# Side-chain recognition between a minibinder and a helix-turn-helix regulator

The target was a helix-turn-helix transcriptional regulator from Sphingobacteriaceae, or possibly one domain of it.

Target sequence: MVSDLDRGILIQFGKRLKSLRQSKNLTLRKMALLCNVEYADIQRYETGKQNITLLSLAELAKALDVEPRELLDFRKFDTQST

Starting sequence of the 73-residue minibinder: DEGVYRFMARVRRNIGRARQSGRFERQSAEARRLARRARRLILRIIAVDDKSPEGIALMAEHVAVGRRYLRAA

Backbone model:
């Protein structure tokens, strides 16, 4: 069961992931060549349909050549007021 | 196509597992050379349009290199 806050977090992470991937000019299929996360899972993360494990986050950061914290730079903790 | 990408990802995972286990350093010089060549091909593939003639040729070369790596490893 996914709460509204949990859904919001997944959507914001997905938007950040997509933004970073697109800034690197990577398609989903090409990004999957750079890490052990499958194309379909990357797609689900980007659309907010799947929660992510810490190890998968590390794989995505490696594929994007960024620090994991950059993938988490999406939600300000005061977004609940909106 | 999706099958080609799935095979290329399989080769990448095999090389990655070998490196994590320490097995890669004990593989033959040919297997290690093929793994490095496969990595270089992936870097070129991500830099081009995968529907272009160059992209198609690079992916075909990676499949050939990947098949050789899996046999030699």
């Amino acid at each position: 069961m996914v709460s509204d806050l949990d859904r919001g977090i997944l959507i914001q992470f997905g938007k950040r992931l997509k933004s970073l991937r697109q800034s690197k000019n990577l398609t989903l299929r090409k990004m999957a060549l750079l890490c052990n996360v499958e194309y379909a899972d990357i797609q689900r993360y980007e659309t907010g349909k799947q929660n992510i494990t810490l190890l998968s986050l590390a794989e995505l950061a490696k594929a994007l050549d960024v620090e994991p914290r950059e993938l988490l730079d999406f939600r300000k903790f005061d977004t609940q007021s909106t | 196509d999706e099958g080609v990408y799935r095979f290329m990802a399989r080769v990448r995972r095999n090389i990655g597992r070998a490196r994590q286990s320490g097995r890669f350093e004990r593989q033959s010089a040919e297997a290690r050379r093929l793994a490095r060549r496969a990595r270089r091909l992936i870097l070129r593939i991500i830099a081009v349009d995968d529907k272009s003639p160059e992209g198609i040729a690079l992916m075909a070369e990676h499949v050939a290199v990947g098949r050789r790596y899996l046999r030699a490893a």

Nothing was measured at the bench; all structures and effects on binding were computed predictions.

## The first helix against the target's Leu33

Round 1 made two edits to the binder, M8R and R39Q. Met8, in the first helix, had rested against the target's Leu33, while Arg39, in the second, had no lasting contact. The predicted outcome for binding was a steep decline. The variant could not be placed reliably on the target. A charge forced against leucine was a plausible cause, although the edits were not tested separately.

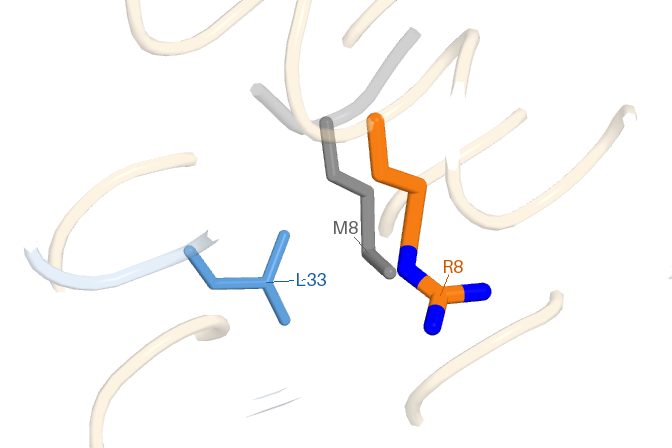
M8R beside the target's Leu33, with the old side chain in gray, the new one in orange and the target's residues in blue. Here and below, any dashes link polar atoms that lie close in one sampled model; the text goes by what most predictions agree on, which may be fewer bonds.

Round 2 tried A9I on the starting design, where Ala9 only grazed the target's Ala32 and Leu33. In a word, the prediction was neutral. Isoleucine settled against both residues, and the binder's Asp50 gained a salt bridge to the target's Lys30. The added contact apparently brought no net benefit, and the edit was not kept.

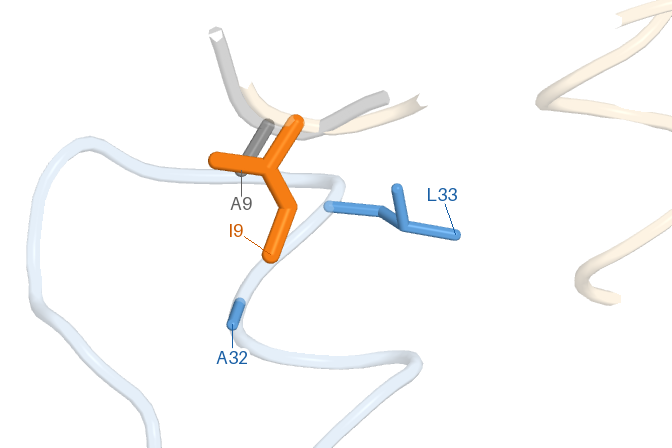
A9I with the target's Ala32 and Leu33.

Round 3 combined D1Q and R12F. The binder's Asp1 had no steady partner, but its Arg12 hydrogen-bonded to the backbone of the target's Leu33 and Leu34, lay against both and Cys35, and sat near the like charge of Lys62. In silico, the pair lowered affinity. No dependable binding pose emerged, possibly because a rigid ring fitted poorly where a flexible chain had lain.

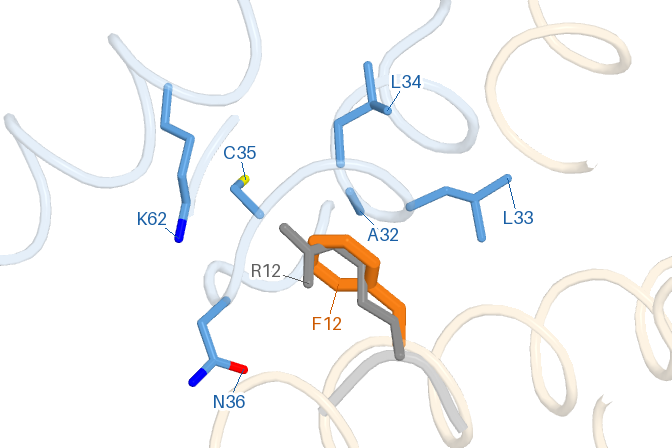
R12F among the target's Ala32, Leu33, Leu34, Cys35, Asn36 and Lys62.

Round 4 replaced the same arginine through R12Y and added Y5K, removing a tyrosine that had covered the target's Arg29, Lys30 and Leu33. The result was a large drop in predicted binding. The pose was again uncertain. Lysine may have been repelled by the target's two basic residues, and a ring at position 12 may have added to the difficulty.

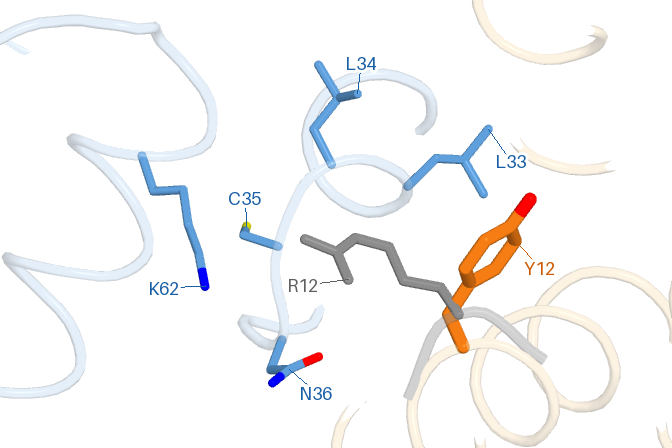
R12Y, laid onto the earlier design's pose, with the target's Leu33, Leu34, Cys35, Asn36 and Lys62.

Round 5 applied Y5W alone, at the tyrosine facing the target's Arg29, Lys30 and Leu33. The computed verdict was better, and this variant replaced the start as the working design. Trp5 kept the same partners, while the binder's Asp50 now leaned on the target's Lys30 and formed a salt bridge with it. The broader indole ring probably gave fuller cover to the leucine and the hydrocarbon stems of the basic side chains.

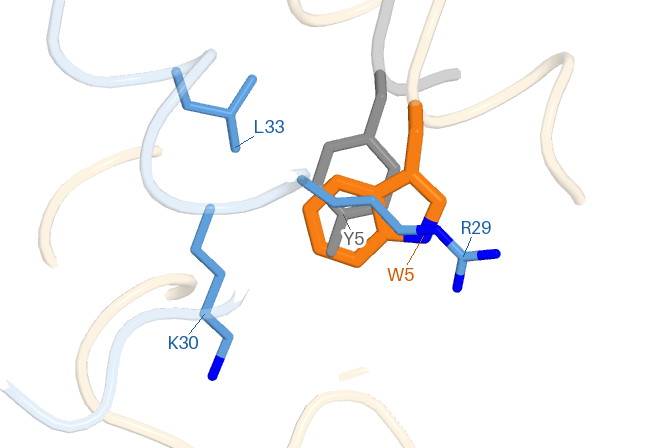
Y5W against the target's Arg29, Lys30 and Leu33.

Round 6 introduced A9T and S52D. The binder's Ala9 still brushed the target's Ala32 and Leu33, and its loop residue Ser52 made no regular contact. Modelled affinity fell, and neither edit was kept. Thr9 scarcely reached Leu33, Asp52 found no partner, and the binder's Arg12 lost its packing against the target's Cys35. Threonine's hydroxyl and modest helix propensity may have suited the site poorly, but the new loop charge could also have contributed.

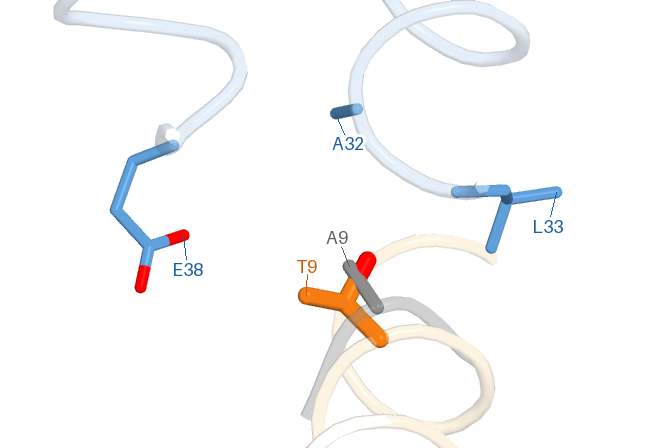
A9T near the target's Ala32, Leu33 and Glu38.

Round 7 paired R12M with L43Q. In the working design, Arg12 hydrogen-bonded to the target's Asn36 and to the backbone of Leu33 and Leu34, and lay against Leu33 and Cys35. The binder's Leu43 had no steady contact. The predicted outcome was an improvement, and both edits were carried forward. Met12 only skimmed the target's Leu33 and Asn36, as Gln43 did Leu34, so the contacts did not explain the gain. Perhaps arginine's hydrogen bonds had not repaid the cost of drawing its charge out of water, a cost that the neutral, flexible methionine avoided.

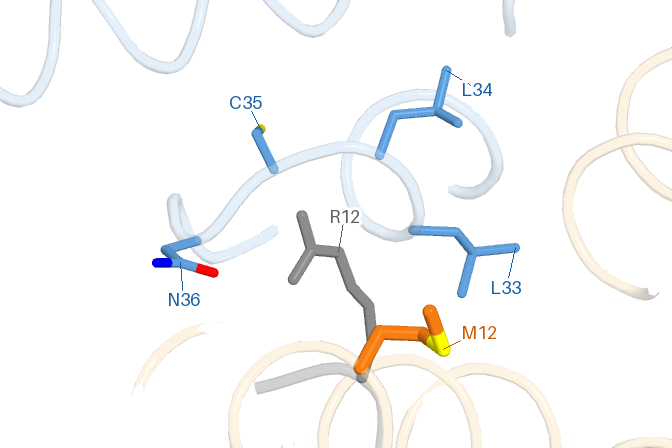
R12M beside the target's Leu33, Leu34, Cys35 and Asn36.

## Around the target's Asn36, Lys30 and Arg29

Round 8 made the edits Q20N and D50Q. The binder's Gln20 had hydrogen-bonded to the target's Asn36 and Glu59, and its Asp50 had paired with Lys30. In short, the prediction was worse. Both replacements made only glancing contact with those partners. Asparagine was probably too short to preserve the hydrogen bonds, and glutamine lacked the charge for a salt bridge; either loss could have mattered.

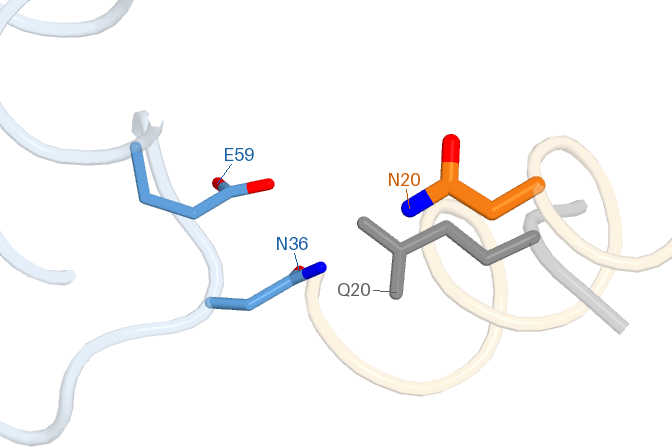
Q20N opposite the target's Asn36 and Glu59.

Round 9 combined R13N and I46M. The binder's Arg13 had lain along the target's Asn36 and Glu38, and its Ile46, in the second helix, against Lys30 and Leu34. The pair was expected to lower affinity and was set aside. Asn13 hydrogen-bonded to Asn36 but no longer reached Glu38, Met46 added contact with the target's Leu33, and the binder's Asp50 lost its salt bridge. The new contacts may not have made up for the missing positive charge near Glu38, or for isoleucine's firmer shape.

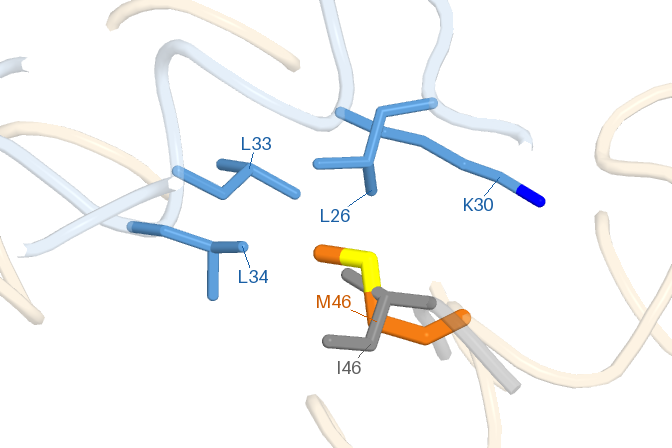
I46M among the target's Leu26, Lys30, Leu33 and Leu34.

Round 10 tested A9M and I42L. The binder's Ala9 had hardly met the target's Ala32 and Leu33, whereas its Ile42 sat against Leu33. Predicted binding declined sharply. Yet Met9 spread across the target's Arg29, Ala32, Leu33 and Tyr39, and Leu42 reached both Leu33 and Leu34, although the binder's Asp50 lost its salt bridge. The wider contact did not explain the decline; crowding around Leu33 was one possibility.

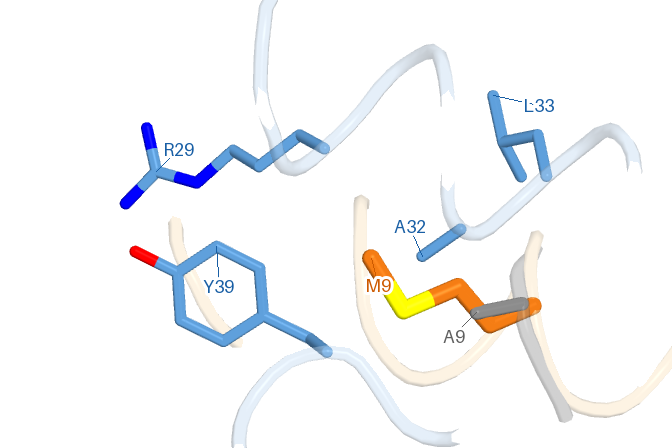
A9M with the target's Arg29, Ala32, Leu33 and Tyr39.

Round 11 made the single edit E2D, shortening a binder glutamate that formed a salt bridge with the target's Arg29. The computed verdict was neutral, and the working design kept Glu2. Aspartate preserved the bridge, suggesting that either length of acidic side chain would serve. The separate bridge between the binder's Asp50 and the target's Lys30 disappeared at no evident cost.

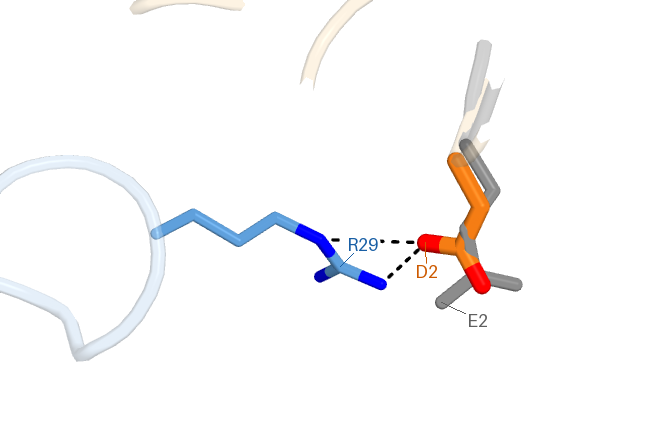
E2D facing the target's Arg29.

Round 12 introduced R13W and D50H, replacing the binder's arginine beside the target's Asn36 and Glu38 and its aspartate paired with Lys30. In silico, affinity fell greatly. Trp13 touched and hydrogen-bonded to Asn36 but not Glu38, and His50 scarcely met Lys30. The binder's Gln20 also lost its hydrogen bonds to the target's Asn36 and Glu59, so the bulky indole may have disturbed the neighbouring polar contacts.

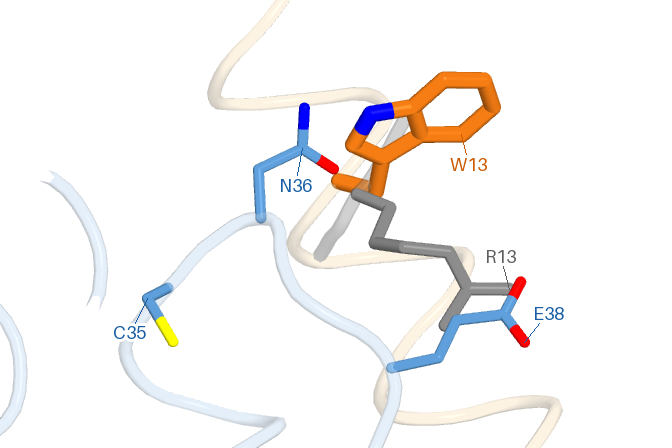
R13W near the target's Cys35, Asn36 and Glu38.

Round 13 changed the same binder residues through R13F and D50N, again removing the charges opposite the target's Glu38 and Lys30. The outcome was a large loss of predicted binding. Phe13 rested on the target's Asn36 alone, and Asn50 only brushed Lys30. This time the binder's Gln20 kept its hydrogen bonds, which made the loss of complementary charge a likelier explanation common to both rounds.

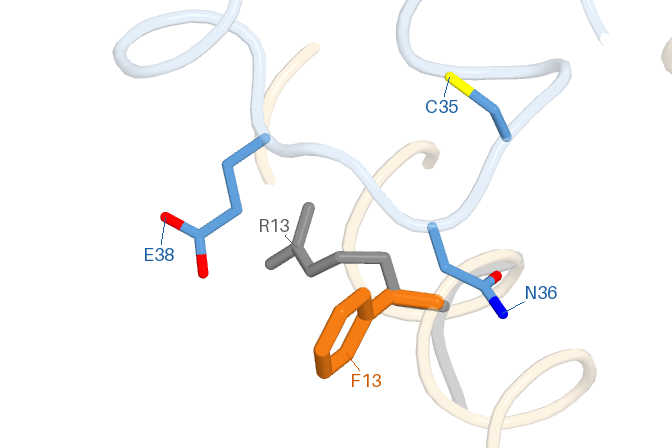
R13F near the target's Cys35, Asn36 and Glu38.

## The second helix and the margins of the interface

Round 14 paired R13L with I46L. The binder's Arg13 had contacted the target's Asn36 and Glu38, and its Ile46 had met Lys30 and Leu34. Put briefly, the prediction was far worse. No reliable pose remained to interpret. Every variant lacking Arg13 had fared badly, which suggested a role for it, although moving the side-chain branch at position 46 could also have spoiled the fit.

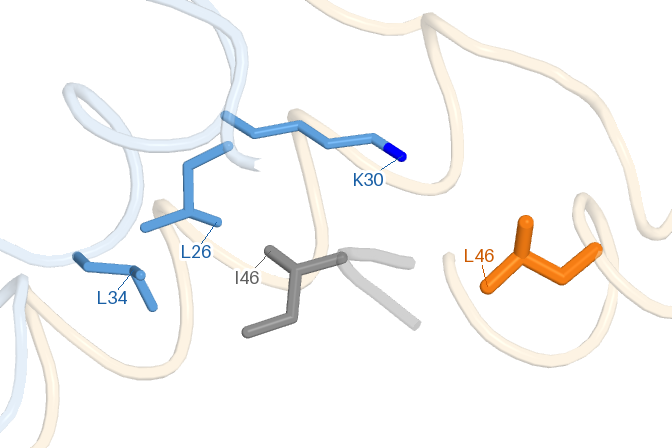
I46L, laid onto the earlier design's pose, with the target's Leu26, Lys30 and Leu34.

Round 15 applied D1S and N14R to binder residues with no lasting hold on the target. The edits were expected to leave affinity about the same and were not kept. Neither new side chain engaged the target, which probably explained the tolerance. The binder's Asp50 again lost its salt bridge without apparent penalty.

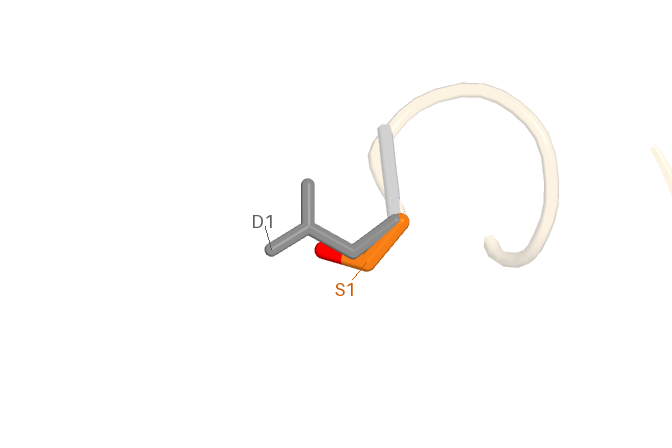
D1S, with no target residue close enough to be drawn.

Round 16 combined S28P and I42V. The binder's Ser28 lay in a loop without steady target contact, while its Ile42 bore on the target's Leu33. Predicted binding improved, and both edits entered the working design. Val42 retained Leu33, the binder's Met12 now packed there too, and its Asp50 gave up the salt bridge. The smaller valine may have allowed a closer fit, or Pro28, which made no steady contact, may have stiffened the loop.

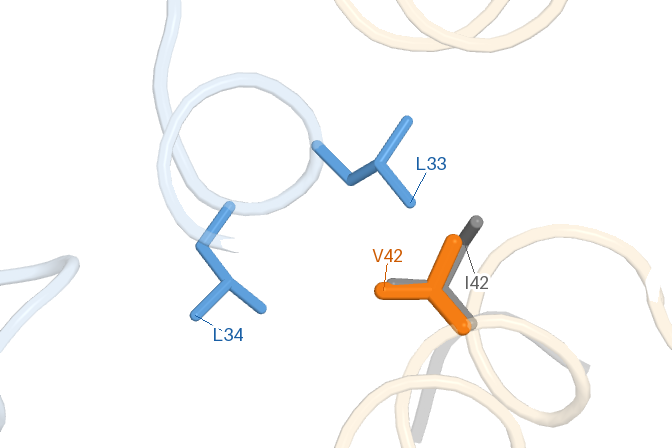
I42V beside the target's Leu33 and Leu34.

Round 17 tested Q20Y and I46E. The binder's Gln20 had hydrogen-bonded to the target's Asn36 and Glu59, and its Ile46 now nestled among Leu26, Lys30 and Leu34. The computed verdict was much worse, and the edits were discarded. The variant had no trustworthy pose. A carboxylate between leucines was probably costly despite the nearby lysine, and tyrosine may have been unable to reproduce glutamine's hydrogen bonds.

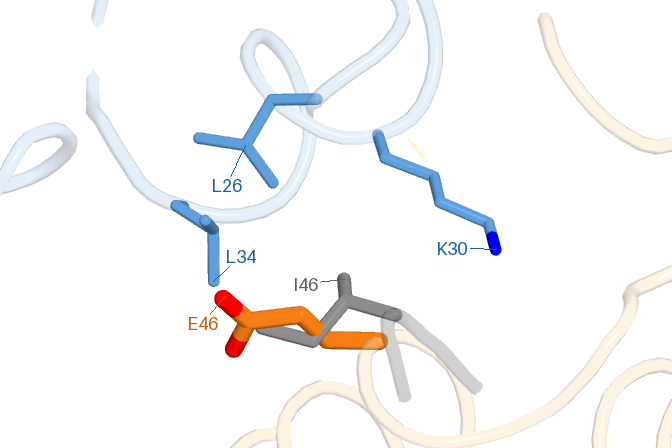
I46E among the target's Leu26, Lys30 and Leu34.

## The interface as a whole

The best design was that of round 16, which carried Y5W, R12M, S28P, I42V and L43Q and was predicted to bind far better than the start, with a confidently modelled interface.

Final sequence: DEGVWRFMARVMRNIGRARQSGRFERQPAEARRLARRARRLVQRIIAVDDKSPEGIALMAEHVAVGRRYLRAA

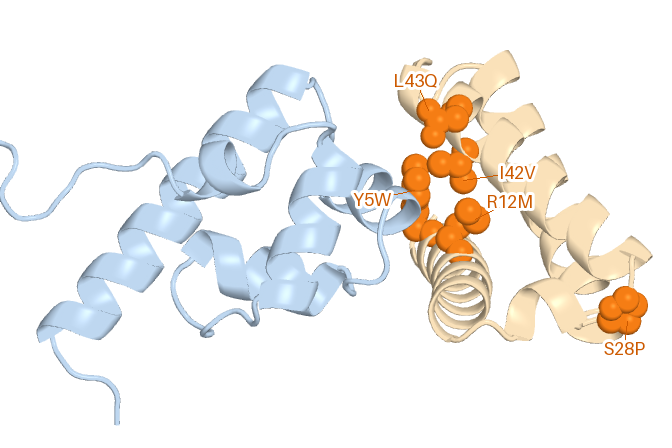
The final complex, with the target in pale blue, the binder in pale orange and the side chains that differ from the start as orange spheres.

The predictions favored a nonpolar enclosure for the target's Leu33, built from the binder's Trp5, Met8, Met12 and Val42, with Ile46 covering the target's Leu26, Lys30 and Leu34. Position 5 did best with a broad aromatic ring, the only gain traced to a single edit. Evidence from paired edits pointed to flexible, uncharged chains at positions 8 and 12 and β-branched ones at 42 and 46, while alanine sufficed at 9.

Around this core, the predictions favored complementary polar groups on the binder: an acid at position 2 for the target's Arg29, arginine at 13 for Asn36 and Glu38, and glutamine at 20 for Asn36 and Glu59. The target's Lys30 was held by the binder's Val48 backbone and by Asp50, which seemed worth keeping although its salt bridge was dispensable. The predictions argued against charges at positions 5, 8 and 46, aromatic rings at 12 and replacement of Arg13, though each was tried only alongside another edit. Additional contact alone was no assurance of better predicted binding.